Student: The target is a B box-type domain-containing protein from Mytilus edulis.

Target sequence: MATSTSVCGVCDLQHQTSQATHWCIECEEPLCAACAEYHNVLKPTRNHKTIPILDYQLLPAVVTDIKQHCDYHNEKYQLYCTKHESQICNKCVKDHGKCGEIHSLDEIIKDIKTSESFVYLEENMDDLFDNIIKIREEKESDIKSIEEQKKNKTAQISDVKKR

Starting minibinder sequence: MSEEAKEIFSKLFQALLLLIRYVKGFDEIIKEIEKEFKKLAKEILKLLEEREEEGKEEPKEEEEETFEAMKIFRNLFKIFFRR

The two are predicted to dock like this:
Amino acid sequence: MATSTSVCGVCDLQHQTSQATHWCIECEEPLCAACAEYHNVLKPTRNHKTIPILDYQLLPAVVTDIKQHCDYHNEKYQLYCTKHESQICNKCVKDHGKCGEIHSLDEIIKDIKTSESFVYLEENMDDLFDNIIKIREEKESDIKSIEEQKKNKTAQISDVKKR
Amino acid sequence: MSEEAKEIFSKLFQALLLLIRYVKGFDEIIKEIEKEFKKLAKEILKLLEEREEEGKEEPKEEEEETFEAMKIFRNLFKIFFRR
């Protein structure tokens, strides 16, 4: 189900309307500025990841359709079943009793984050993005100089014609 | 965005989804992300050269959309894997 991103989900449950400014990935709901601030300090939610609502609205549907909770149990995905190649919640475990290899998502994430390839990717993406910013600024400055030269030539032509 | 840039973003977000969902072979997924991110940077540089050759001070809508998408992907990646 697509969730409305225009109003804060917490305020809406309290029968109040506040404009959403952030999206919480784990809660799968939009938050106003005040509720996003509470998210950052309250123990149940301070480790949740939020993004600006305008950035969320630009994401492709394949990303926004990623669910953090099991549809059957409404429990957060915390485990990974290798046999079914899927994330499962703790209550799903009894449905996977014959699967043999069920792993903690937190441990898998820790392994990925510490891998050499992940560290290099993060560094290379940062460097590439910073270089693109720098090149754009340099080219923009060059283009402005060219535009100023064109304006001066146009003014010179207009002065000649007035004579 | 051009059709090429749209395809690159689709591959980037599909690869990110696979990484988040712990599909086996995350090293290969990481390499795919790096490859597609480089392609996106090349698309931006191509559009920038076209703007410079045309002498236009303001970027085309396509250039700005592609740059903003690159920024969003990088920021989203950092959020998902924030330490």

Tutor: Every structure and binding effect here is a computational prediction, and none comes from an experiment.

Student: What does the binder substitution I72H do?

Tutor: It gives a poorer predicted binder, so the starting design remains the reference, meaning the best design so far. I72, in the binder's third helix, rests against target L58, whereas histidine lies against target D55. Trading a hydrophobic pairing for a more polar one probably costs more than is gained from a new backbone hydrogen bond between binder R21 and target Q87.

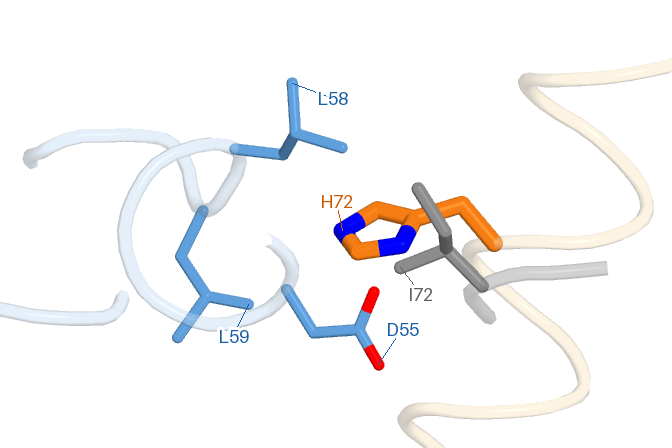
I72H near target D55, L58 and L59, with the old side chain gray, the new one orange and target residues blue. Dashes in these pictures mark polar contacts in a single prediction; the text follows the consensus of the predictions, so the two can differ.

Student: What about K78I, further along that helix?

Tutor: The result is a poorer predicted binder, and lysine stays. Binder K78 forms salt bridges with target E122 and D126, while isoleucine only grazes D126. Binder L76 also loses its contact with target I51. This acidic patch appears to want a positive charge, which isoleucine cannot supply.

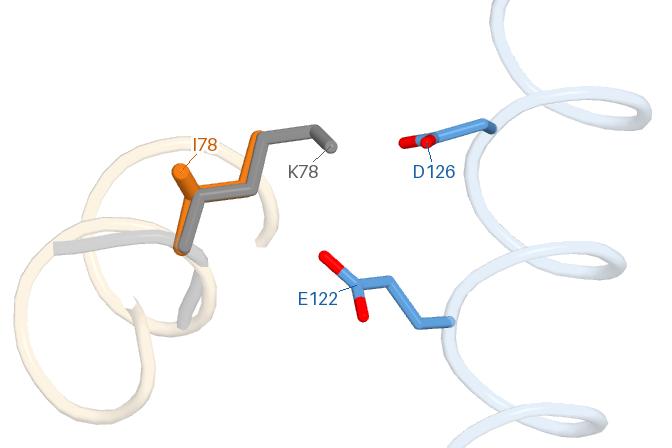
K78I beside target E122 and D126.

Student: How does R21Q fare in the first helix?

Tutor: Predicted binding is essentially unchanged, so the reference keeps arginine. Both side chains make only glancing contact with target Y80 and Q87, suggesting that the charge contributes little in this design.

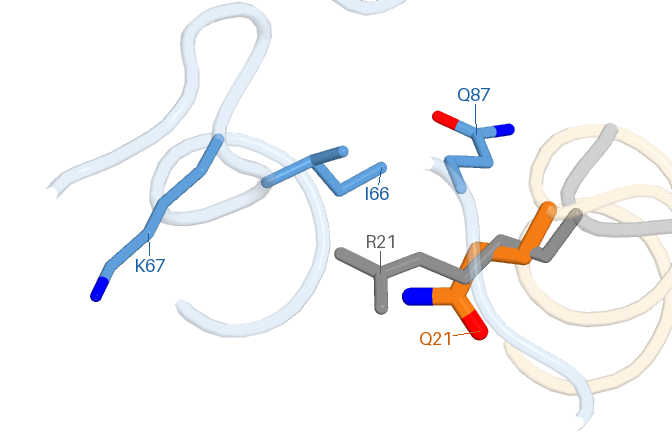
R21Q with target I66, K67 and Q87.

Student: And K71P, in the third helix?

Tutor: That makes a far poorer predicted binder and is dropped. Binder K71 lies against target F129, but the proline variant cannot be placed reliably on the target, so its contacts are unknown. Proline lacks a backbone amide hydrogen and probably disrupts this helix, which carries much of the interface.

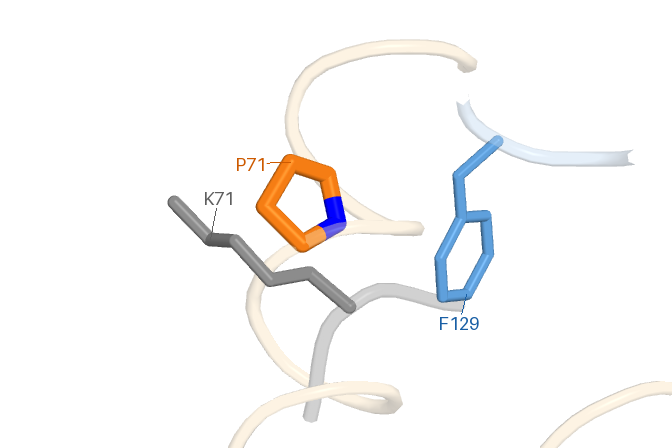
K71P near target F129.

Student: What happens with K71R at the same position?

Tutor: This is a better predicted binder, and it becomes the reference. Arginine keeps the contact with target F129 and adds a salt bridge to target D55, while binder R21 settles against target Q87. Arginine suits a helix, and its longer reach plausibly lets it serve both the aromatic ring and the acid.

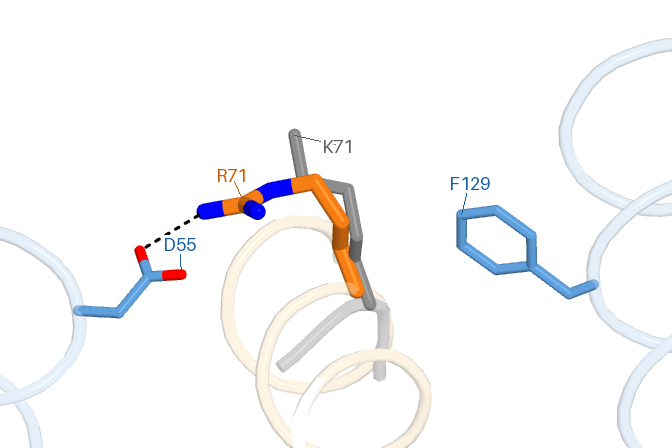
K71R with target D55 and F129.

Student: What comes of pairing substitutions in F26V/R82Y?

Tutor: The pair is neither a better nor a poorer predicted binder, and is not kept. In the second helix, binder F26 contacts target I112 and S115, whereas valine just brushes I112. In the binder's tail, R82 skims target H48 and K113, while tyrosine lies against K113, F118 and E122 and hydrogen bonds to E122. A loss and a gain may cancel, but this trial cannot separate them.

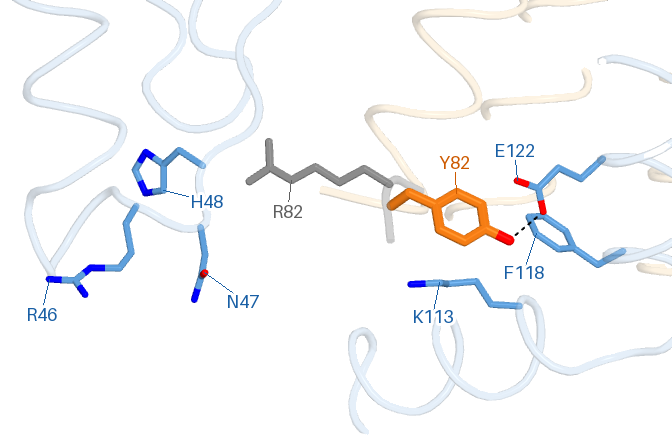
R82Y among target residues including H48, K113, F118 and E122.

Student: How about K24E/I44L?

Tutor: A poorer predicted binder results, so both are discarded. Binder K24, in a loop, has a marginal contact with target Y80, and glutamate finds no stable partner. Position 44, in the binder's second helix, touches target I132 with either side chain. Elsewhere, binder L48 gains target K139, but binder F26, A41 and M70 lose target S115, I132 and L128, respectively. The fit may loosen, though neither substitution can be blamed alone.

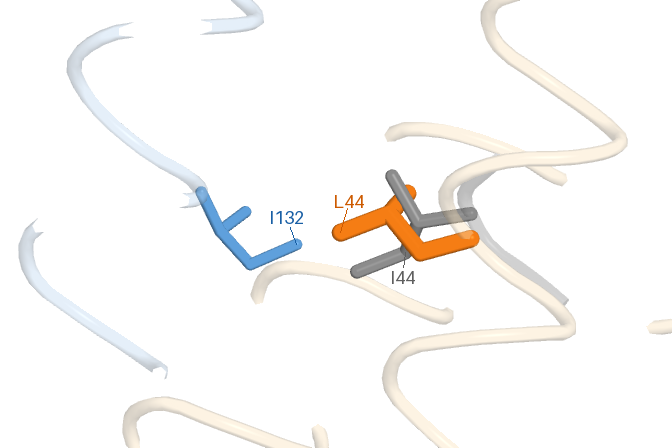
I44L beside target I132.

Student: What does Q14E do in the first helix?

Tutor: It leaves predicted binding about level, and the reference stands. Neither glutamine nor glutamate holds a consistent target contact in this comparison, which may be why the added charge matters little. Binder R21 loses its contact with target Q87 at no evident cost.

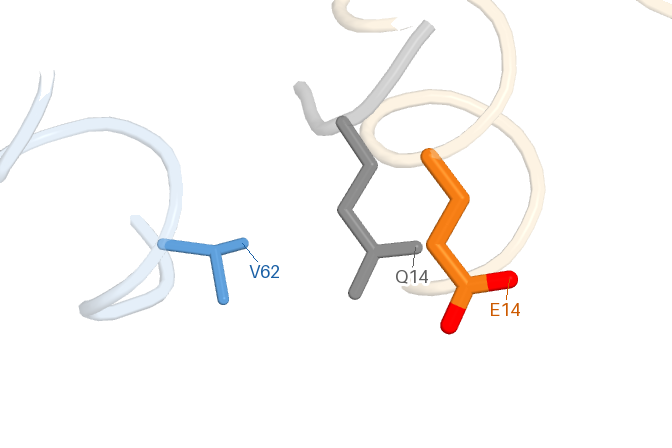
Q14E near target V62.

Student: And the trial with E34V/F81I?

Tutor: Together they make a much poorer predicted binder, and neither carries forward. At binder position 34, in the second helix, valine still touches target Y120 and L121 but loses glutamate's hydrogen bond to N124. At binder position 81, ending the third helix, isoleucine retains target F118 but gives up K113. Binder L19 and F26 also part from target I112. Both smaller, beta-branched residues may fit less well, but their shares of the loss are unknown.

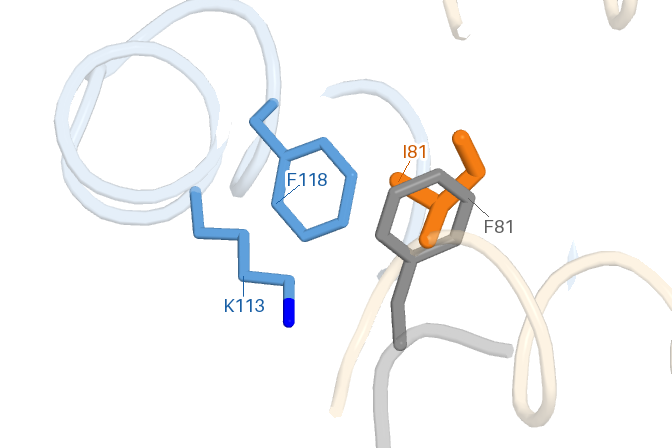
F81I with target K113 and F118.

Student: Where does Y22T/E52I lead?

Tutor: To a better predicted binder, which becomes the reference with both substitutions. Binder loop residue Y22 rests on target I108, while threonine only skims I108 and I112. Its neighbors gain contacts: binder V23 meets target H103 and I108, and binder R21 moves from target Q87 to Y80. In the second helix, binder I52 replaces glutamate's salt bridge to target K139 with packing against that lysine. The smaller threonine may let the loop settle closer, but neither substitution is tried alone.

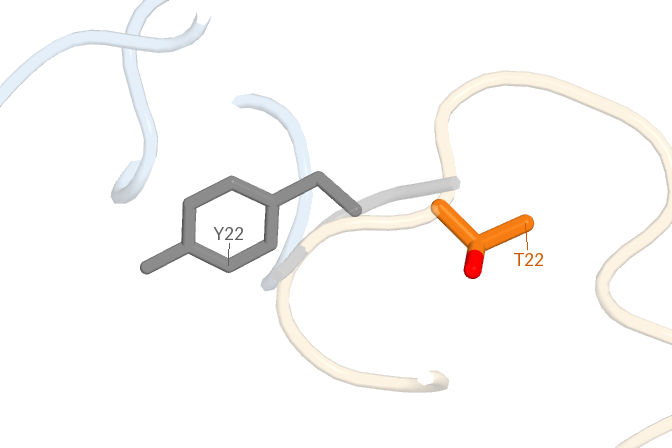
Y22T, with the old binder laid onto the new pose and no target residue near enough to draw.

Student: What is the effect of R74Y in the third helix?

Tutor: The design is a poorer predicted binder, so arginine is retained. Both side chains lie against target M125 and F129, but the salt bridge to target D126 becomes a hydrogen bond from neutral tyrosine. Some contacts also shift elsewhere. As with binder K78, the likely lesson is that this acidic patch favors a positive partner.

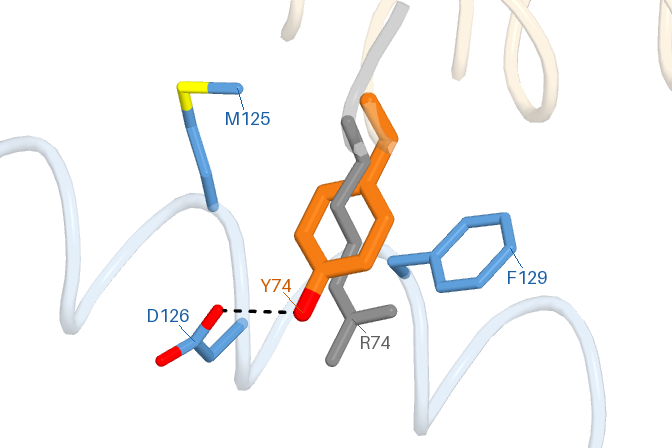
R74Y with target M125, D126 and F129.

Student: How does F26P turn out?

Tutor: It yields a poorer predicted binder and is set aside. Binder F26 covers target I112 and S115, whereas proline keeps no lasting hold on the target. Lost packing may contribute, as may proline's rigid backbone. Valine sheds much of that packing without a net penalty, but only alongside R82Y, so the ring's importance remains uncertain.

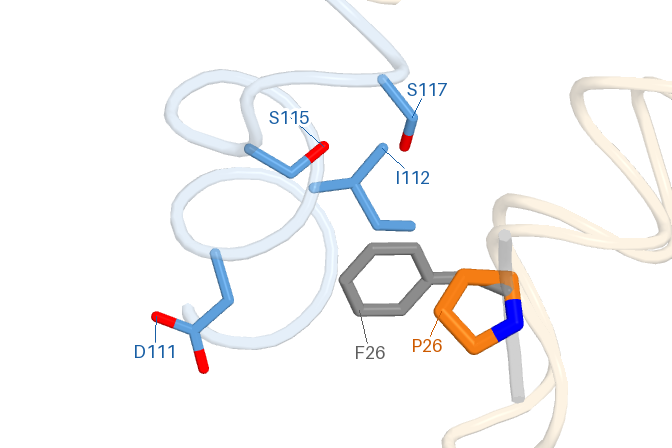
F26P near target D111, I112, S115 and S117.

Student: What about F81D?

Tutor: This is a far poorer predicted binder, and phenylalanine stays. In the current reference, its ring nestles among target I109, I112, K113 and F118. Aspartate preserves the backbone hydrogen bond to K113 and contact with F118, but loses the isoleucines and brings a negative charge close to target E122. Lost hydrophobic burial and charge repulsion probably act together.

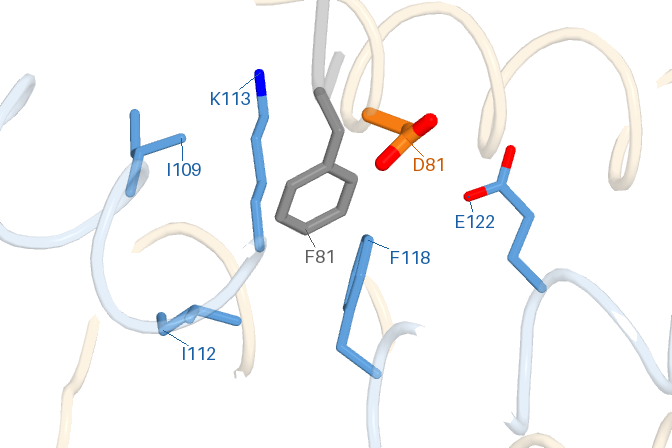
F81D among target I109, I112, K113, F118 and E122.

Student: And R21L/E63A?

Tutor: That combination is a much poorer predicted binder, leaving the reference as it is. Binder position 21 switches from target Y80 to Q87. In the third helix, binder E63 forms a salt bridge with target R136, while alanine has no persistent contact. A new bridge from binder E49 to target K139 evidently does not compensate. The neutral R21Q result points toward E63A as the cause, but that involves another side chain and an earlier reference.

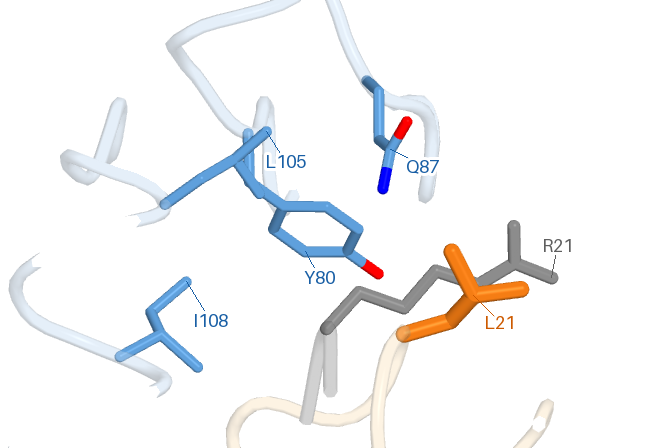
R21L with target Y80, Q87, L105 and I108.

Student: What does L76Y do in the third helix?

Tutor: It produces a better predicted binder and is adopted as the reference. Leucine contacts target I51 and L59; tyrosine keeps both and also reaches target I25 and V63. The larger ring seems to fill this hydrophobic surface more fully. Binder R82 also gains a hydrogen bond to the backbone of target H48, although binder F81 loses target I112.

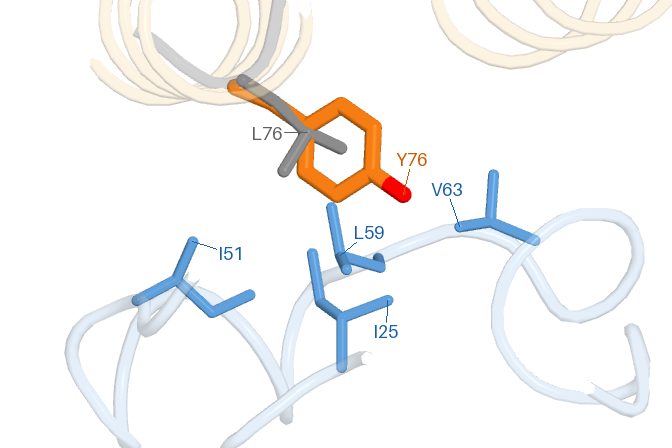
L76Y with target I25, I51, L59 and V63.

Student: How does S10T/L17I compare?

Tutor: It is a comparable predicted binder, so neither substitution is taken up. Both are conservative changes in the first helix. Binder position 10 hardly reaches target P60 either way, and binder position 17 keeps target V62, V63 and I66. Similar chemistry with the same partners plausibly explains the tie.

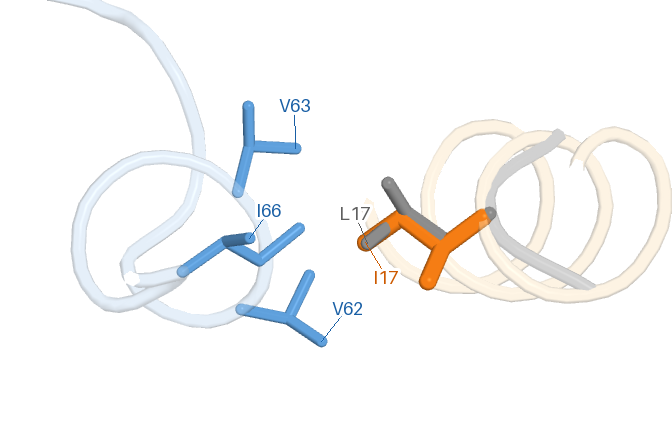
L17I beside target V62, V63 and I66.

Student: Which design is best overall?

Tutor: The one carrying Y22T/E52I/K71R/L76Y. It is a far better predicted binder than the start, and its interface is modelled with confidence.

Final sequence: MSEEAKEIFSKLFQALLLLIRTVKGFDEIIKEIEKEFKKLAKEILKLLEERIEEGKEEPKEEEEETFEAMRIFRNYFKIFFRR

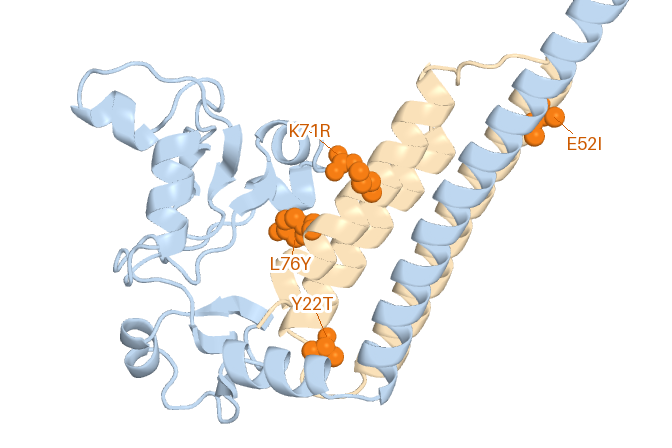
The whole final complex, with the target pale blue, the binder pale orange and side chains that differ from the start as orange spheres.

Student: So what does this target want from a binder?

Tutor: The predictions favor a broad hydrophobic face edged with matching charges. Binder I30, F37, I44, L45, F67, M70 and F77 line the target's helical stripe of F118, L121, M125, L128, F129 and I132, although most of those binder positions go unvaried. Binder F13 and L17 cover the patch around target V63. Large aromatic side chains are favored at binder positions 76 and 81, with tyrosine spanning target I25, I51, L59 and V63, and phenylalanine meeting target I109 and F118.

For charges, they favor binder R71 facing target D55, binder R74 and K78 facing the target's E122 and D126 patch, and probably binder E63 facing target R136. Binder T22 and I52 are supported only as a pair. The changes to avoid are proline at binder positions 26 and 71, histidine in place of hydrophobic I72, loss of the positive charge at 74 or 78, and an acid at 81.